# Designing a minibinder against ribosomal protein uL18

The target is large ribosomal subunit protein uL18 from Rhizobium leguminosarum bv. trifolii.

Target sequence: MASRKEALARRANRVRRHLKSVANGRPRLSVHRSSKNIYAQVIDDVAGKTLAAASTLDKDLRGSLKTGADTAAAALVGKLVAERASKAGVTDVVFDRGAFIYHGRIKALADAAREGGLTF

Starting binder: SDLVMIAVLMRYARAARDYGLELPLSQEEIDRMMDRLEEALLRIRAEVGGDEEEFARRARALGEEASRRLLELKEALEAQ

Predicted starting complex, target first:
Amino acid sequence: MASRKEALARRANRVRRHLKSVANGRPRLSVHRSSKNIYAQVIDDVAGKTLAAASTLDKDLRGSLKTGADTAAAALVGKLVAERASKAGVTDVVFDRGAFIYHGRIKALADAAREGGLTF
Amino acid sequence: SDLVMIAVLMRYARAARDYGLELPLSQEEIDRMMDRLEEALLRIRAEVGGDEEEFARRARALGEEASRRLLELKEALEAQ
């Protein structure tokens, strides 16, 4: 029977291989939320480089936000990151919600990013 | 700037997610770790004001310390 350490390493390798297989060379739209803010970035994993980013902490959004924690704020972040990704020449991405459930704020961000021109 | 803060937070979030897949960390635990880093970064921004270069320097250093602590946690749990 494999040790706990070996079992954890094999699980991590399977997850890593899955993400790589669905990315197919495309940048990743990675999302994260905290209790107060929402963050998104488009990452080129091959170059190890962020191609676009947006969050509820952005100066371009602060005048428009009452809170960083609702679905309206998530939509604004999604639209902004899509606009910035487009300016960086990126439209076709893999959506990486991580361990977040695809609803609420995460879904609102994703929907707005698609409306803003990202394909995933 | 906002780009520096986003980059630090998201780099840490990726590391926490990768280690969390290797460890029994809940999403709630990861959220708390992110909230703590976010709060510390906002404190630095308030302290340095509009000095973007000083903010970037301090934010980067804080992010590296947070990532080091995360690796230490992973190693401690693996030693059990």

All structures and outcomes here are computed predictions rather than measurements, and real binding may differ.

## The polar contacts of helix 2

The first design carries E38F. Glu38, on the binder's second helix, hydrogen-bonds to target Ser34, Asn37 and Tyr39. Predicted affinity declines from the running best, here the starting binder. Phenylalanine cannot make those bonds, a likely cause, though the modelled complex is too uncertain to show its contacts.

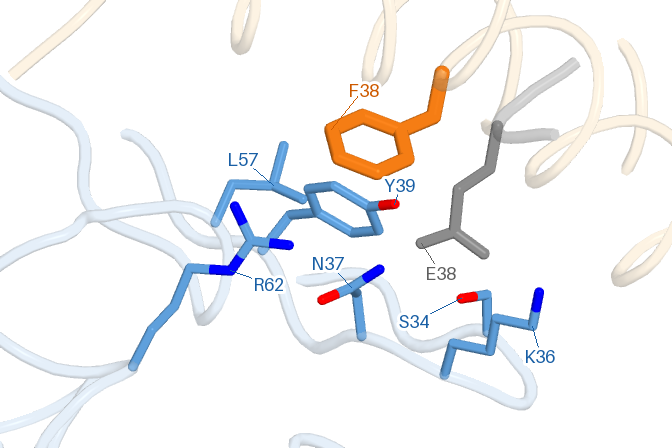
E38F, with the old side chain in gray, the new one in orange, and target residues including Ser34, Asn37 and Tyr39 in blue. In every panel, a dashed line is a polar contact in that particular model; the discussion ignores those that don't recur across predictions.

E38D keeps the charge facing the same target residues but shortens the side chain. With this mutation, the running best is expected to remain the better binder. No reliable arrangement emerges, but aspartate may fall short of the partners that glutamate reaches.

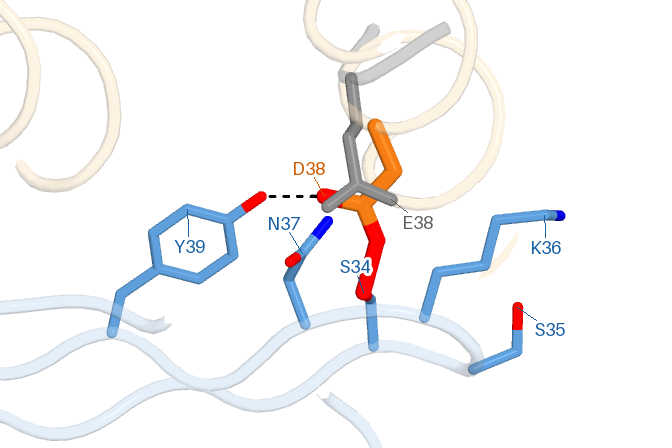
E38D beside target Ser34, Asn37 and Tyr39.

## Helix 1 and the target's strands

M10L changes a binder methionine lying against target Ser30, Val31, His32, Tyr39 and Gln41. This design is predicted to stick about as well as the running best, and Met10 stays. Leucine may be a fair hydrophobic substitute, although its placement is uncertain.

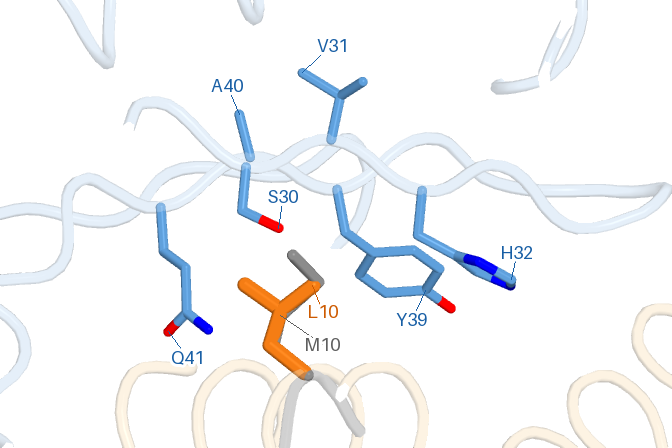
M10L laid onto the earlier pose, among target Ser30, Val31, His32, Tyr39, Ala40 and Gln41.

A13M lengthens a binder side chain that touches target His32. The mutation is predicted to favor complex formation, and it joins the running best. Met13 reaches both His32 and Tyr39 of the target, probably covering surface that alanine leaves open. Elsewhere, binder Arg14 gains a hydrogen bond to target Ser30 and a salt bridge to Asp96. Binder Leu3 picks up target Thr50, while binder Asp2 stops resting on target Asp58.

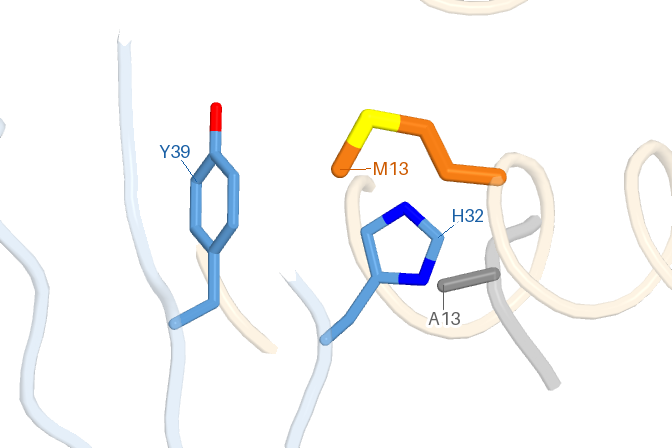
A13M beside target His32 and Tyr39.

R14M replaces the binder arginine that bonds to target Ser30 and Asp96 but also sits near the target's positive Arg28. Computed affinity falls below the running best. Methionine's contacts cannot be assigned, but losing the polar bonds plausibly outweighs any relief from repulsion.

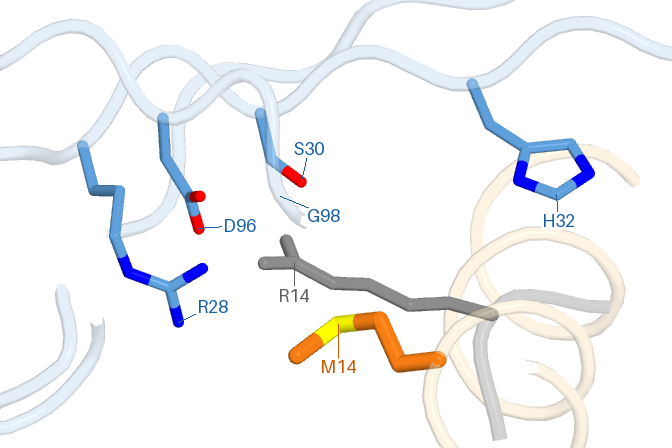
R14M laid onto the earlier pose, near target Arg28, Ser30 and Asp96.

L3A trims the binder leucine resting on target Thr50 and Ala52. If it goes ahead, the running best is expected to stay the stronger binder. The model does not settle on a placement, but alanine is probably too small to cover this patch.

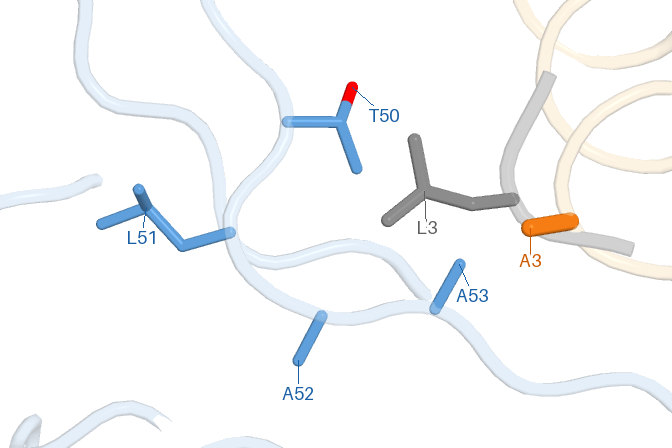
L3A beside target Thr50, Leu51, Ala52 and Ala53.

## The contact with target Leu57 and the binder's loop

L42M alters the helix 2 leucine that meets target Leu57. The binder bearing it is predicted to stick worse than the running best. Its position on the target is unclear, though flexible methionine may fit this hydrophobic contact less snugly than leucine.

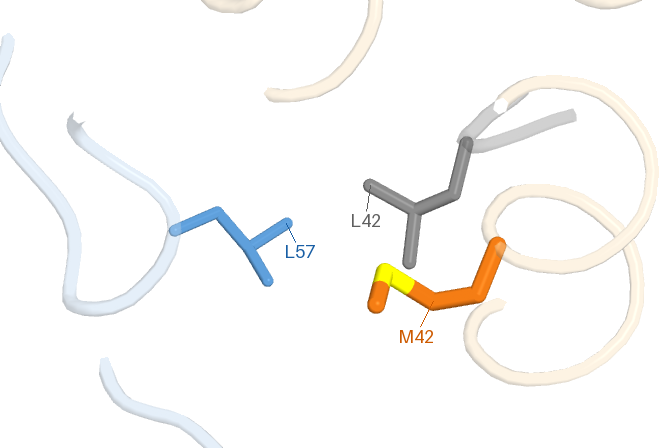
L42M beside target Leu57.

P24G replaces a proline in the binder's loop that has no lasting contact with the target. The prediction strongly favors complex formation, and the running best becomes A13M+P24G. Gly24 makes no regular contact either, so contacts do not explain the gain. A more flexible loop might let the helices settle better against the target.

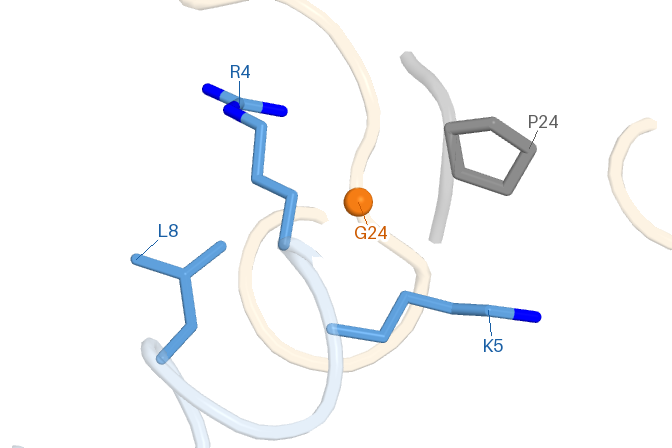
P24G with target Arg4, Lys5 and Leu8.

## Helix 1 near target His32 and Phe100

M13V puts a shorter, branched side chain where binder Met13 spans target His32 and Tyr39. Predicted affinity drops far below the running best. Valine, like the original alanine, touches only His32, suggesting that reach matters here. Valine is also a poorer helix former.

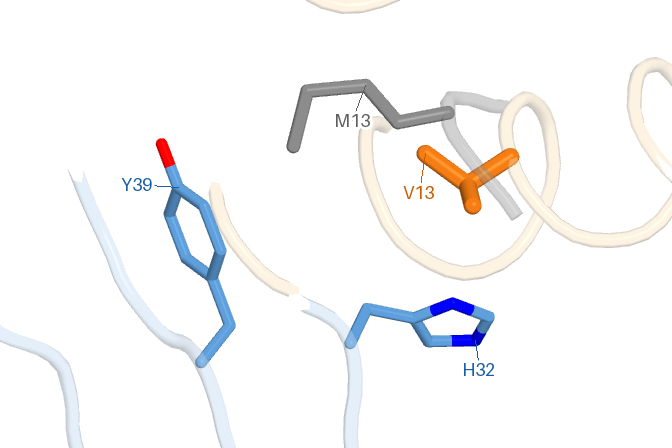
M13V beside target His32 and Tyr39.

R17L removes the charge from binder Arg17, which leans on target Phe100 near the positive Arg33. This design is expected to roughly match the running best, and it is not kept. Leucine preserves the Phe100 contact, and binder Arg14 no longer sits close to target Arg28. Nonpolar contact, which either side chain can offer, may be what counts here.

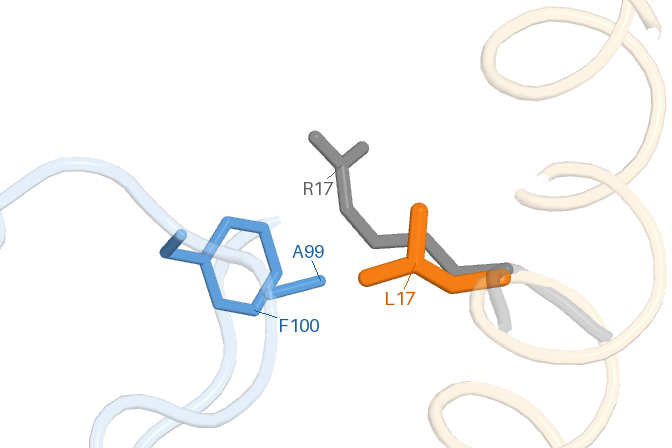
R17L near target Ala99 and Phe100, with the old binder laid onto the new pose.

## The center of the interface and the scaffold around it

L25Q makes a binder loop residue polar, at a position with no persistent target contact. The design is predicted to stick far worse than the running best. Gln25 also stays clear of the target, but the binder shifts and its Leu9 leaves target Tyr39. Leu25 may support the binder's own fold.

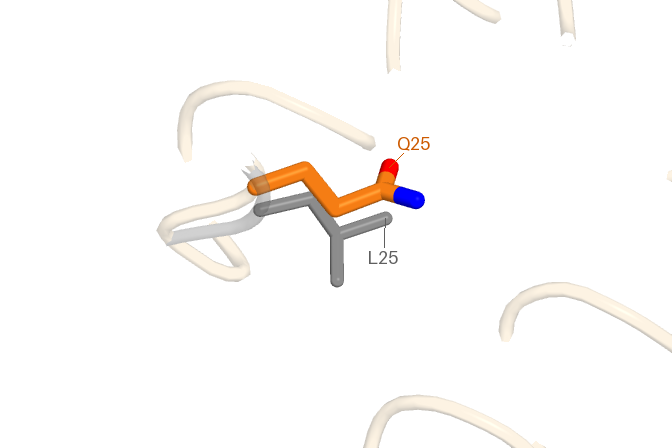
L25Q with the old binder laid onto the new pose and no target residue close enough to draw.

M10I returns to binder Met10, now nestled against target Ser30, Val31, Tyr39, Ala40 and Gln41. The mutation is predicted to strongly disfavor complex formation. Isoleucine touches target His32, Tyr39 and Gln41 but misses Ser30, Val31 and Ala40. Since leucine is tolerated in an earlier design, the trouble may be isoleucine's branch next to the backbone.

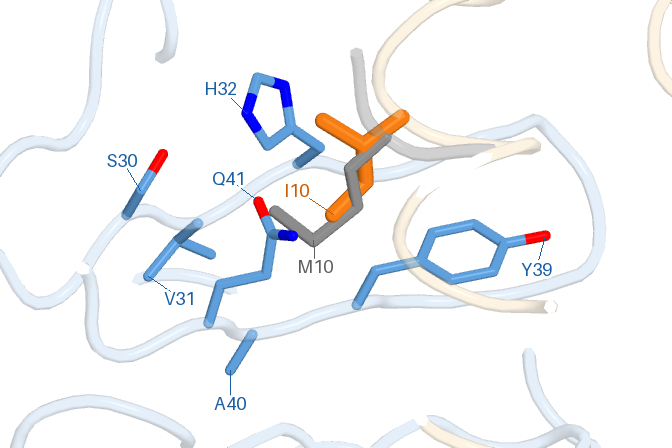
M10I among target Ser30, Val31, His32, Tyr39, Ala40 and Gln41.

K74F swaps a lysine on the binder's third helix, with no stable target contact, for an aromatic residue. Computed affinity declines sharply from the running best. There is no dependable complex to explain why, though the ring might disturb how the helices fit together.

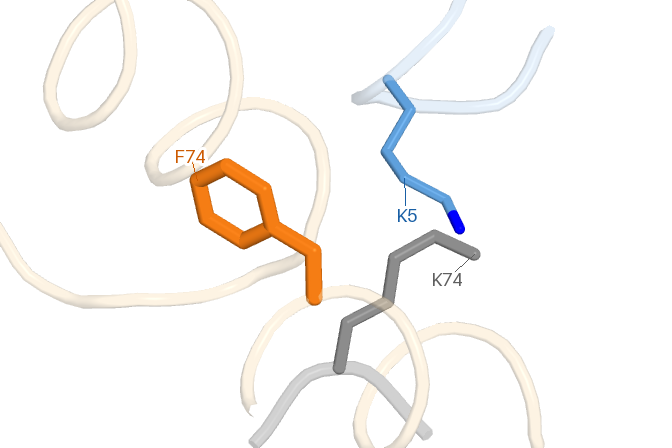
K74F laid onto the earlier pose, with target Lys5.

Q27E adds a negative charge on helix 2, where binder Gln27 makes no consistent target contact. This design is expected to outperform the running best as a binder, and the mutation is carried forward. Glu27 finds no regular partner either, while binder Leu9 loses target Tyr39 and binder Glu39 loses a salt bridge to target Lys36. These contacts do not explain the gain, but longer-range attraction to the positively charged target might.

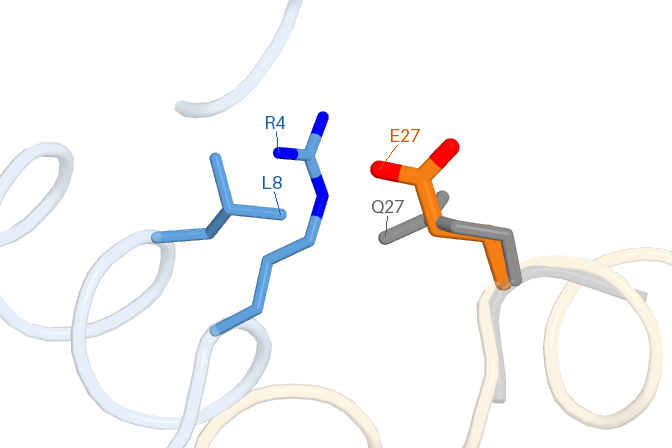
Q27E with target Arg4 and Leu8.

## The target's Ser35 loop and nearby Tyr39

D35N neutralizes binder Asp35, which hydrogen-bonds to target Ser35. The binder bearing it is predicted to stick far worse than the running best. Asn35 keeps that bond and touches target Lys36, but the binder shifts. Despite new contacts elsewhere, its Arg14 loses target Ser30, His32 and Asp96. The negative charge may help keep the whole interface aligned.

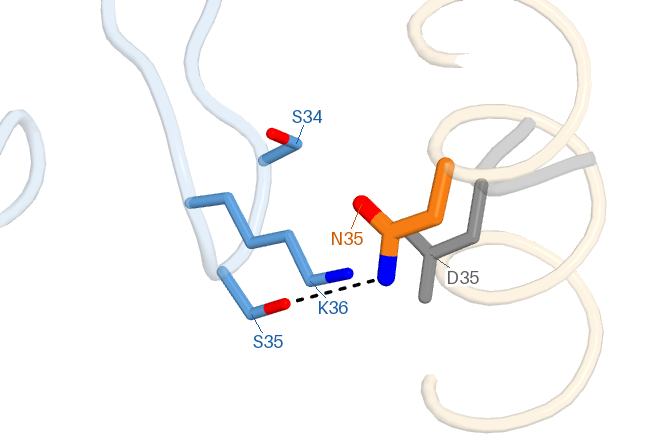
D35N near target Ser34, Ser35 and Lys36, with the old binder laid onto the new pose.

L9I changes a helix 1 leucine that only grazes target Tyr39 and Leu57. In the prediction, it disfavors complex formation relative to the running best. Ile9 settles against Tyr39, but binder Met13 loses that ring, and binder Asp31 loses its salt bridge to target Arg33. The new contact seems to cost more useful ones.

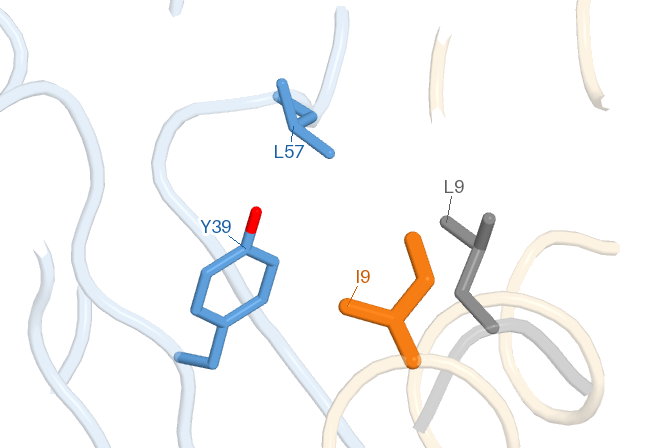
L9I beside target Tyr39 and Leu57.

E38Q keeps the length of binder Glu38 but removes the charge from its hydrogen bonds with target Ser34, Asn37 and Tyr39. Predicted affinity falls far below the running best. The binder shifts, and Gln38 lies against target Leu57 instead. Binder Leu42 loses that leucine, and binder Asp31 loses target Arg33. Together with E38F and E38D, this suggests that the site needs both charge and reach.

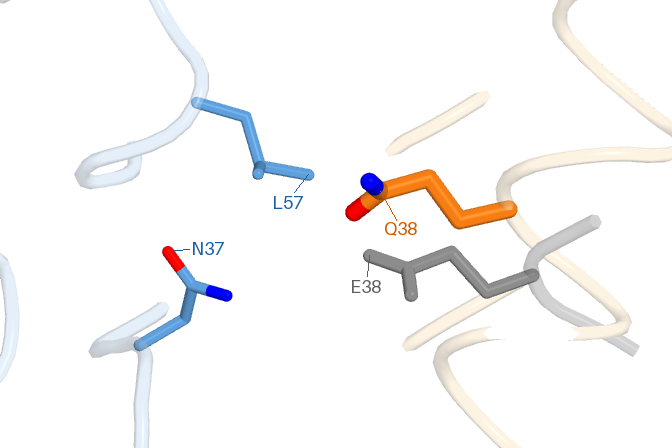
E38Q near target Asn37 and Leu57, with the old binder laid onto the new pose.

## The whole interface

The best design overall is A13M+P24G+Q27E. It is predicted to bind far better than the starting binder, and its interface is modelled with confidence.

Final sequence: SDLVMIAVLMRYMRAARDYGLELGLSEEEIDRMMDRLEEALLRIRAEVGGDEEEFARRARALGEEASRRLLELKEALEAQ

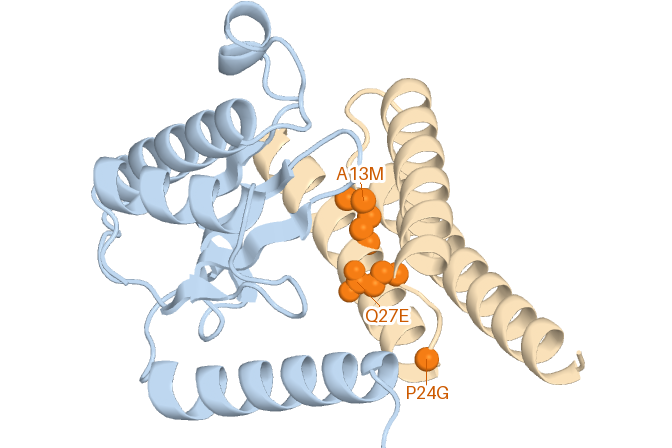
The final complex, with the target in pale blue, the binder in pale orange and the side chains of A13M+P24G+Q27E as orange spheres.

On helix 1, the predictions favor long hydrophobic side chains lying across the target's strands. Binder Met10 sits at the center, where leucine also seems tolerated. Binder Met13 spans target His32 and Tyr39, and binder Leu3 covers the patch around target Thr50. Binder Arg14 adds polar bonds to target Ser30 and Asp96, while position 17 can meet target Phe100 with arginine or leucine.

On helix 2, they favor acidic residues: binder Glu38 for target Ser34, Asn37 and Tyr39, and binder Asp35 for target Ser35. Binder Asp31 also pairs with target Arg33, though no design tests it directly. Leucine at binder position 42 suits target Leu57. Away from the contacts, the predictions prefer Gly24, Leu25, Glu27 and Lys74 in the binder, for less certain reasons.

The changes to avoid, by these predictions, are branching next to the backbone at binder positions 9, 10 and 13, shortening Leu3 or Glu38, and removing the charge from Arg14, Asp35 or Glu38.